# Designing an antibody Fv against antibiotic biosynthesis monooxygenase

Target, from a Gammaproteobacteria bacterium (residues unprefixed): MAVVLTGYIKVSRSERRVIQQHLAQHIQNTRQEAGCLAFEVNQSAEDDCVFTVFECFKDQAAFESHQARVKVSLWGEISRNAERVYSIETRDAATSVKAL

Starting Fv (heavy chain H:, light chain L:, each numbered sequentially): VH: EVQLVESGGVLVKPGGSLKLSCAASGFTFSENLMSWVRQTPEKRLEWVATIGTSGGRAYYTDDVKGRFTVSRDNARNNLFLQMSHLRSEDTGIYYCSRIWSYGESDFWGRGTTLTVSS VL: DIQMTQSPTSLSVSVGETVTITCRISENVYSGLAWYQQKEGKSPQLLVYATDNLEDGVPSRFSGSGSGTQYSLKINSLQSEDFGNYYCQHNLTIRFTFGGGTKVEIK

The two are predicted to dock like this:
């Protein structure tokens, strides 16, 4: 039922600053979404072009609504060339299911 | 000191073409999205176009799509708006603006006036 | 596109009065709302971003508030230099639309 996303994005050095500049708005908007249970994005202390990502949404519909909003957002344009390395899994209320 | 200076606005007949320019200084131009916003004679503000930092992607309000092209020269800190098939409703003051952290236009140029009239 | 309805369209007020301008939006913009002031003969200037953050140099008599689909700009104890036009703008999407404007003029 719940959708859990973990991983990171990697941006070019030339885009690093505009990504960093607009990150706070993206986090704020995502955390205000009705089905968002957790949303964390952190710039890596080891590589300032890498941002670690953890997201949790109450169900698939909430996750899809999030993706649709991001696609047309300012963040969506700013981050469109970022390399995304994600692992997504679905968890039932009664059991946890880890997807690879 | 951040400065944005538009130029190129003149009187043009309907169907005509014109290129507006915006000279930027006092900030790292290539790191910011830039927009064109126009103000109608009725004092309404209308978003016209936004261009990404590299100039590779641009976005337009529907009624200018296909007629206007926004571009940028990051080496010379210039933003441009190429306009064609101009209509009377394109009349207004054209501002360039810098897009900042929360999507706000934190600096606006002085504006350049375009008049489209027979 | 997101519809922006700004009210009132105009206000006639005296120095020292308190003014509230409202921006209603067709969908949730997640506090992504800015306010601009334009004085006669000048270009617009940013007053407030992200609902309630004052831009540097903006007097504390200005304040923003709101959430979801309704936002407000408040001017406490209006001064003579505050007369002009005020505009809201959303930045939820890359297609930044503006409210219709509010003219604040001397009574």
């Amino acid at each position: 039922m719940a959708v859990v996303l973990t991983g990171y994005i990697k941006v070019s050095r030339s885009e690093r600053r505009v990504i960093q500049q607009h990150l706070a708005q993206h986090i704020q908007n995502t955390r205000q979404e009705a089905g968002c249970l957790a949303f964390e994005v952190n710039q890596s202390a080891e590589d300032d072009c890498v941002f670690t990502v953890f997201e949790c949404f109450k169900d698939q519909a909430a996750f899809e609504s999030h993706q649709a909003r991001v696609k047309v957002s300012l963040w969506g344009e700013i981050s469109r060339n970022a390399e995304r390395v994600y692992s997504i899994e679905t968890r039932d209320a009664a059991t946890s299911v880890k997807a690879l | 000191e951040v400065q944005l200076v538009e130029s190129g606005g003149v009187l043009v007949k309907p169907g005509g073409s014109l290129k507006l320019s915006c000279a930027a200084s006092g900030f790292t131009f290539s790191e910011n999205l830039m927009s064109w916003v126009r103000q109608t004679p009725e004092k309404r503000l209308e978003w016209v176009a936004t261009i990404g930092t590299s100039g590779g992607r641009a976005y337009y309000t529907d009624d200018v799509k296909g007629r206007f092209t926004v571009s940028r020269d990051n080496a010379r800190n210039n933003l441009f708006l190429q306009m064609s098939h101009l209509r009377s409703e394109d009349t207004g003051i054209y501002y360039c603006s810098r897009i900042w952290s929360y999507g706000e236009s934190d600096f606006w140029g002085r504006g350049t006036t375009l008049t489209v009239s027979s | 596109d997101i519809q922006m309805t700004q009210s009132p369209t105009s206000l006639s007020v005296s120095v020292g009065e308190t003014v509230t301008i409202t921006c209603r939006i067709s969908e949730n913009v997640y506090s992504g709302l800015a306010w601009y002031q334009q004085k006669e003969g000048k270009s617009p200037q940013l007053l407030v971003y992200a609902t309630d953050n004052l831009e540097d140099g903006v007097p504390s008599r200005f304040s923003g508030s709101g959430s979801g689909t309704q936002y407000s700009l408040k001017i406490n104890s209006l001064q003579s230099e505050d007369f002009g036009n005020y505009y809201c703008q959303h930045n939820l999407t890359i297609r930044f639309t503006f409210g219709g404007g509010t003219k604040v003029e001397i009574k």

Every structure and binding verdict here comes from computation rather than experiment.

## Variant 1

Problem: Is H:N32E/H:R57L a gain-of-affinity change?

Solution: No, predicted affinity drops sharply. The model cannot place this variant confidently. In the parent sequence, H:N32 only grazes Q21, while H:R57 in CDR-H2 forms a salt bridge with E77, despite lying near like-charged R80. Leucine cannot form that bridge, a plausible but unisolated cause.

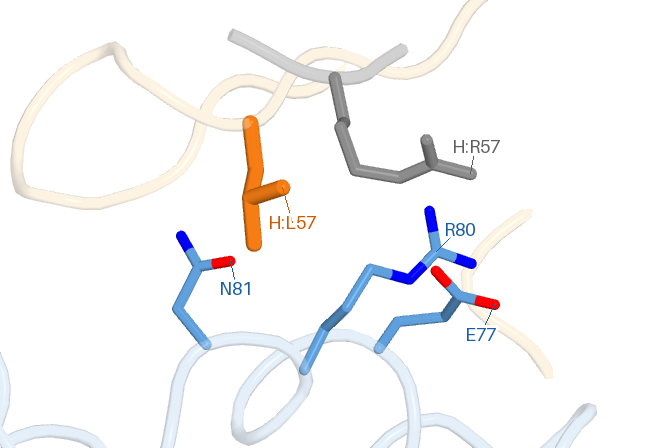
H:R57L beside E77, R80 and N81, with the old side chain gray, the new one orange and target residues blue. Only one of the repeated predictions is pictured each time, with dashes for its possible hydrogen bonds; only those that persist from model to model count as bonds in the text.

## Variant 2

Problem: Would H:N32Y/L:G32S outcompete the parent sequence for the target?

Solution: Yes, it is predicted to, and both replacements carry forward. In CDR-L1, serine hydrogen-bonds to Q25 and N29 where glycine had no lasting contact, and neighboring L:S31 gains a bond to Q32. Small hydroxyls suit these helical amides. H:Y32 makes no stable contact, so the serine is the likelier contributor.

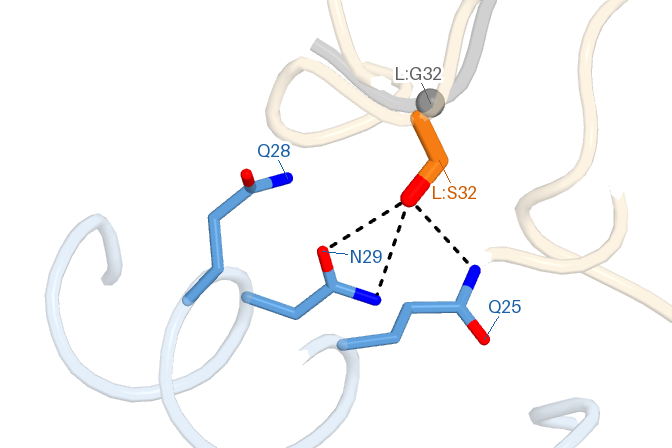
L:G32S with Q25, Q28 and N29.

## Variant 3

Problem: Is H:T53I/H:G103E/H:E104D a better, worse or equivalent binder?

Solution: A better one, by prediction, and it becomes the parent sequence. H:I53 adds E15 to threonine's contact with V18. In CDR-H3, H:E103 rests against Q21, while H:D104 brushes R17 and Q21. H:E31, H:Y32 and H:S101 also form new contacts with Q21, which may outweigh the loss of H:W100's packing and two backbone hydrogen bonds.

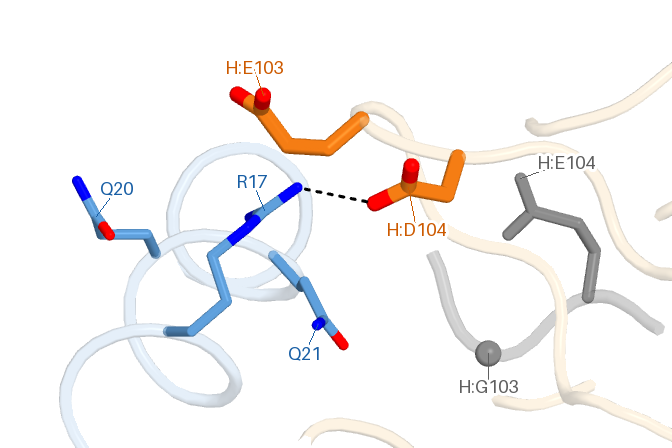
H:G103E/H:E104D near R17, Q20 and Q21, with the old binder overlaid on the new pose.

## Variant 4

Problem: Is H:Y59V/H:Y102F/H:D104G/L:S31N worth synthesizing for tighter binding?

Solution: No, it is predicted to bind far worse. H:V59 loses tyrosine's packing and hydrogen bond with E77, and L:N31 loses serine's bond to Q32. The pose shifts, and H:E31, H:Y32 and position H:104 let go of R17 and Q21. H:F102 still covers A24, Q25 and Q28, suggesting the damage lies elsewhere.

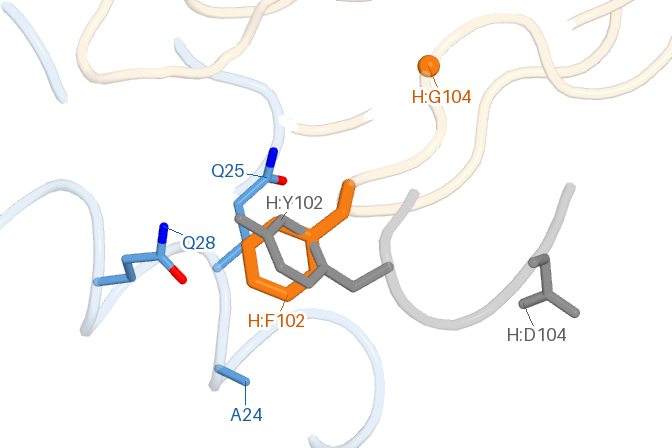
H:Y102F/H:D104G with A24, Q25 and Q28, the old binder overlaid on the new pose.

## Variant 5

Problem: Does L:L92T/L:I94S raise affinity?

Solution: No, computed affinity falls steeply. No reliable pose emerges. In the parent's CDR-L3, L:L92 bonds backbone-to-backbone with L74, and L:I94 packs against L74 and E77. Smaller polar side chains probably cover this partly hydrophobic patch poorly.

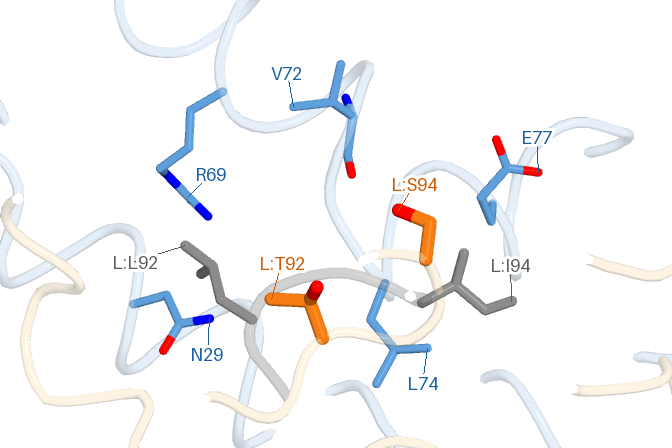
L:L92T/L:I94S overlaid on the parent pose near R69, V72, L74 and E77.

## Variant 6

Problem: Would H:E31W/L:N91I/L:I94R outcompete the parent sequence?

Solution: No, it is expected to lose badly. Its placement is uncertain, so only the old contacts offer clues. Tryptophan removes an acid lying against R17, isoleucine cannot make L:N91's side-chain hydrogen bond to Q25, and arginine brings charge to hydrophobic L74. Any could be responsible.

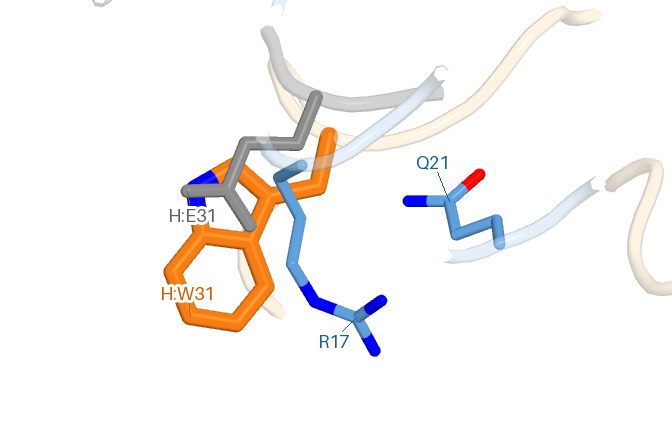
H:E31W overlaid on the parent pose beside R17 and Q21.

## Variant 7

Problem: Evaluate H:Y32H/H:Y102L/H:D104Q/L:Y30D: better, worse or equivalent?

Solution: Much worse in predicted binding. The model settles on no convincing complex. Three packing tyrosines disappear together: H:Y32 on Q21, H:Y102 on A24, Q25 and Q28, and L:Y30 on N29, Q32, E33 and R69. Losing those broad rings probably matters more than altering the marginal H:D104.

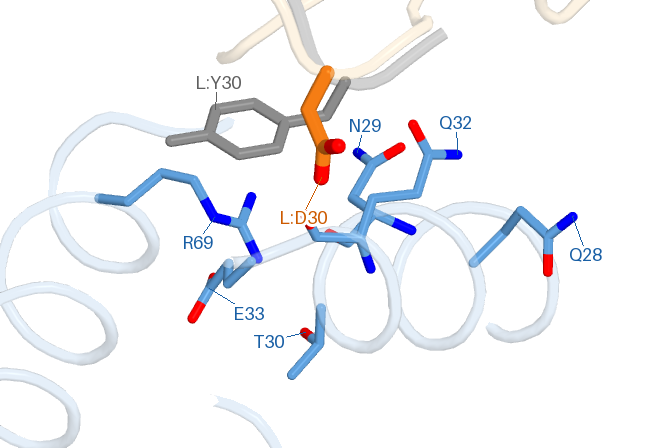
L:Y30D overlaid on the parent pose near N29, Q32, E33 and R69.

## Variant 8

Problem: Is H:E103G/H:D104E/L:S32G worth making for a tighter binder?

Solution: No, modelled binding is far weaker. All three replacements restore starting residues. L:G32 loses the bonds to Q25 and N29, H:G103 leaves Q21, and H:E104 has no lasting contact. The original CDR-H3 contacts return, but L:S31's bond to Q32 goes. Side chains at H:103 and L:32 appear to support the stronger predicted interface.

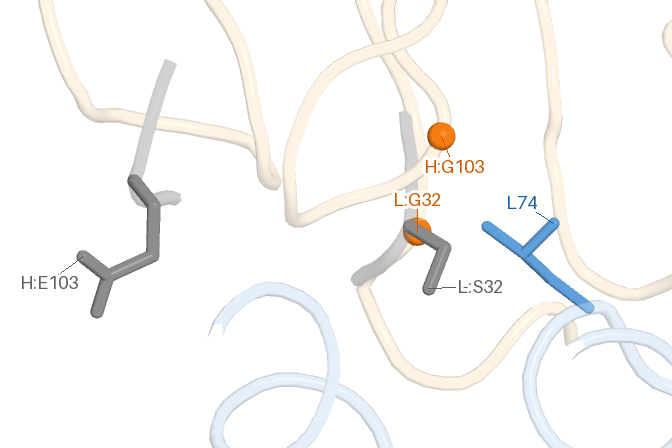
H:E103G/L:S32G with L74, the old binder overlaid on the new pose.

## Variant 9

Problem: Is H:E103D/L:S32E a gain-of-affinity change?

Solution: No, predicted affinity is greatly reduced. There is no trustworthy pose. Aspartate shortens the side chain that reaches Q21, while glutamate puts bulk and charge where serine fits against Q25 and N29. Crowding there is plausible, though unproven.

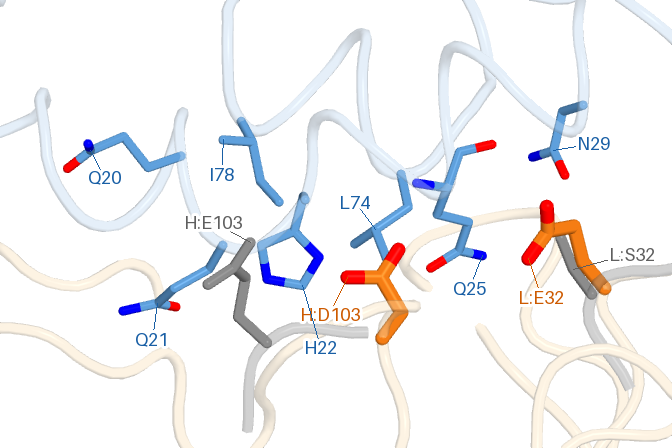
L:S32E/H:E103D overlaid on the parent pose near Q21, Q25 and N29.

## Variant 10

Problem: Would H:Y32F/H:Y102T/L:Y30E beat the parent sequence to the target?

Solution: No, it is predicted to trail by a wide margin. The model cannot position it reliably. Phenylalanine keeps the ring that meets Q21, but threonine gives up the ring over A24, Q25 and Q28. L:E30 swaps another for an acid near E33. As in variant 7, lost aromatic packing is the likely problem.

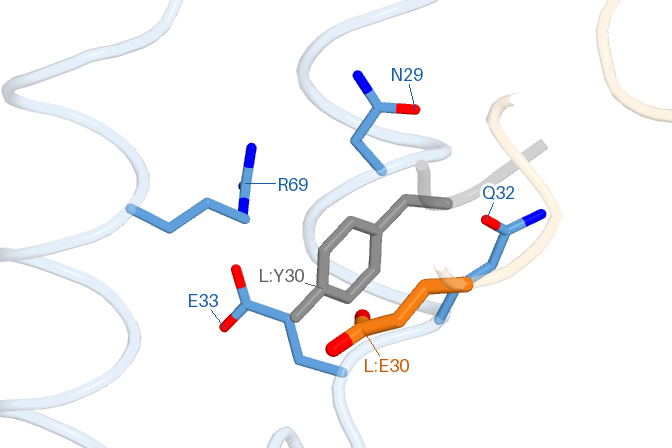
L:Y30E with N29, Q32, E33 and R69.

## Variant 11

Problem: Is H:E31F/H:Y32H/H:E103L better, worse or equivalent?

Solution: Far worse, as modelled. Its binding geometry is unresolved. All three parent residues touch Q21, and H:E31 also meets R17. Changing them together may disrupt that cluster, but this does not show that H:103 needs a charge.

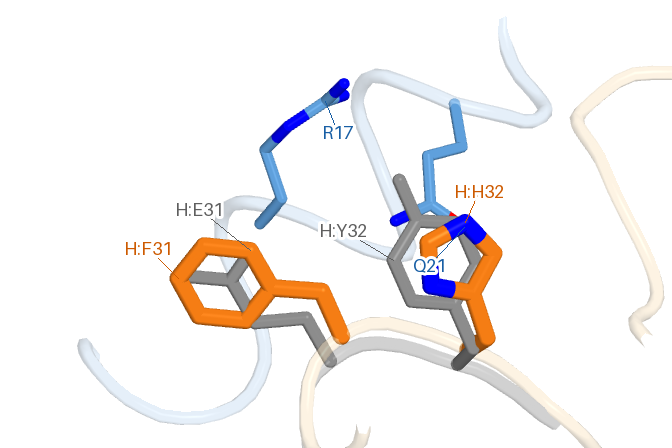
H:E31F/H:Y32H overlaid on the parent pose beside R17 and Q21.

## Variant 12

Problem: Is H:S54D/H:D104E worth synthesizing for tighter binding?

Solution: Probably not; predicted binding is about the same, so the parent sequence stays. Position H:54 makes no stable contact either way. The longer H:E104 forms a salt bridge with R17, yet brings no net gain. Its tolerance here points to the glycines as variant 8's likelier problem.

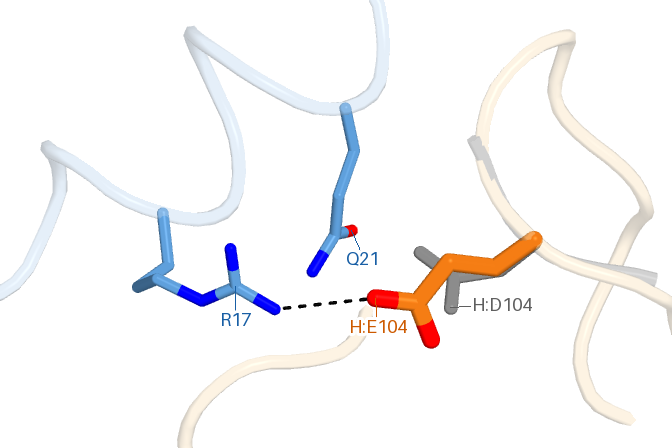
H:D104E with R17 and Q21.

## Variant 13

Problem: Does H:E31W/H:Y32H/H:I53R/L:T93Y improve affinity?

Solution: No, the computed loss is large. No dependable pose is found. The replacements again disturb the residues facing R17 and Q21, put a long cation beside hydrophobic V18, and add bulk where L:T93 only skims V72, S73 and L74. Their effects cannot be separated.

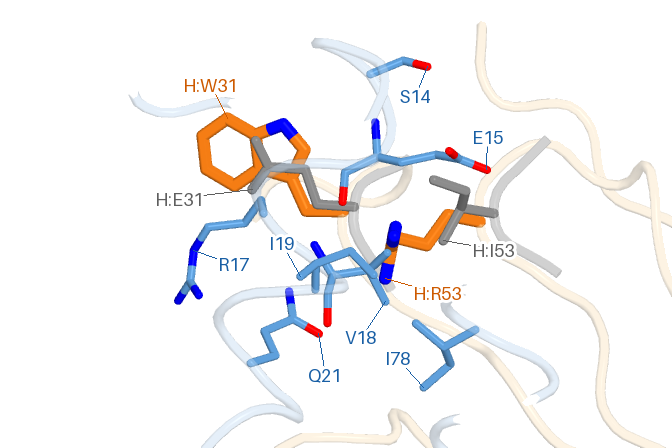
H:I53R/H:E31W overlaid on the parent pose near E15, R17, V18 and Q21.

## Variant 14

Problem: Would H:I53S/L:S31N/L:S32E/L:I94K outcompete the parent sequence?

Solution: No, it is expected to lose heavily. The modelled complex is unreliable. Both serines that bond to Q25, N29 and Q32 grow larger, and polar residues replace the isoleucines against V18 and L74. Either kind of change could spoil the fit.

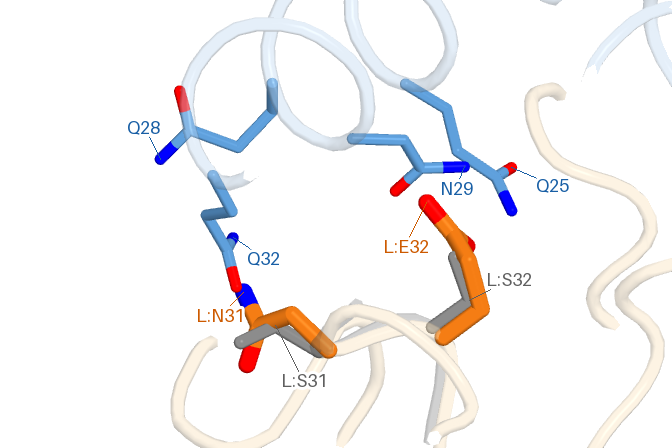
L:S32E/L:S31N overlaid on the parent pose near Q25, Q28, N29 and Q32.

## Variant 15

Problem: Evaluate H:I53T/H:I99V/H:E103I/L:L92Y: better, worse or equivalent?

Solution: A better predicted binder, and all four replacements are kept. L:Y92 retains the backbone bond to L74 and adds packing against R69 and S73, a plausible source of the gain. L:F96 picks up L74, while L:Y30 loses E33. H:I103 still rests on Q21, suggesting that packing matters there more than charge. H:T53 keeps V18 but drops E15, and position H:99 remains without steady contact.

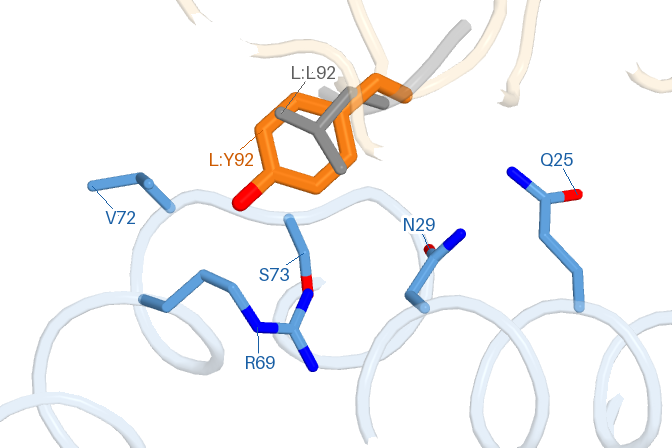
L:L92Y with Q25, N29, R69, V72 and S73.

## What the target wants

Variant 15 is the best overall, with a confidently modelled interface and far better predicted binding than the start. It carries H:N32Y/H:I99V/H:G103I/H:E104D/L:G32S/L:L92Y.

Its sequence: VH: EVQLVESGGVLVKPGGSLKLSCAASGFTFSEYLMSWVRQTPEKRLEWVATIGTSGGRAYYTDDVKGRFTVSRDNARNNLFLQMSHLRSEDTGIYYCSRVWSYIDSDFWGRGTTLTVSS VL: DIQMTQSPTSLSVSVGETVTITCRISENVYSSLAWYQQKEGKSPQLLVYATDNLEDGVPSRFSGSGSGTQYSLKINSLQSEDFGNYYCQHNYTIRFTFGGGTKVEIK

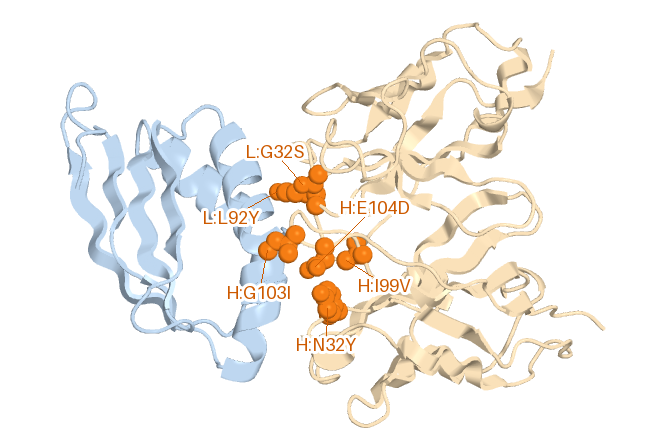
The final complex, with the target pale blue, the binder pale orange and side chains that differ from the start as orange spheres.

Because replacements always come in groups, preferences at single positions are inferences. Along the target's Q21–Q32 stretch, the predictions favor small hydrogen-bonding residues at L:S31, L:S32 and L:N91, with aromatic rings at L:Y30 and H:Y102. H:E31, H:Y32 and H:I103 surround Q21, with the glutamate also against R17.

Around L74 and I78, they favor hydrophobic packing from L:I94, L:F96 and H:L33, plus L:Y92's ring against R69 and S73. E77 pairs with H:R57's charge and H:Y59's hydroxyl. Threonine or isoleucine at H:53 serves V18.

The predictions disfavor glycine or glutamate at L:32, acids at L:30, polar residues at L:94, bulky aromatics at H:31, loss of the ring at H:102 and removal of E77's partners. An added salt bridge to R17 brings no evident benefit.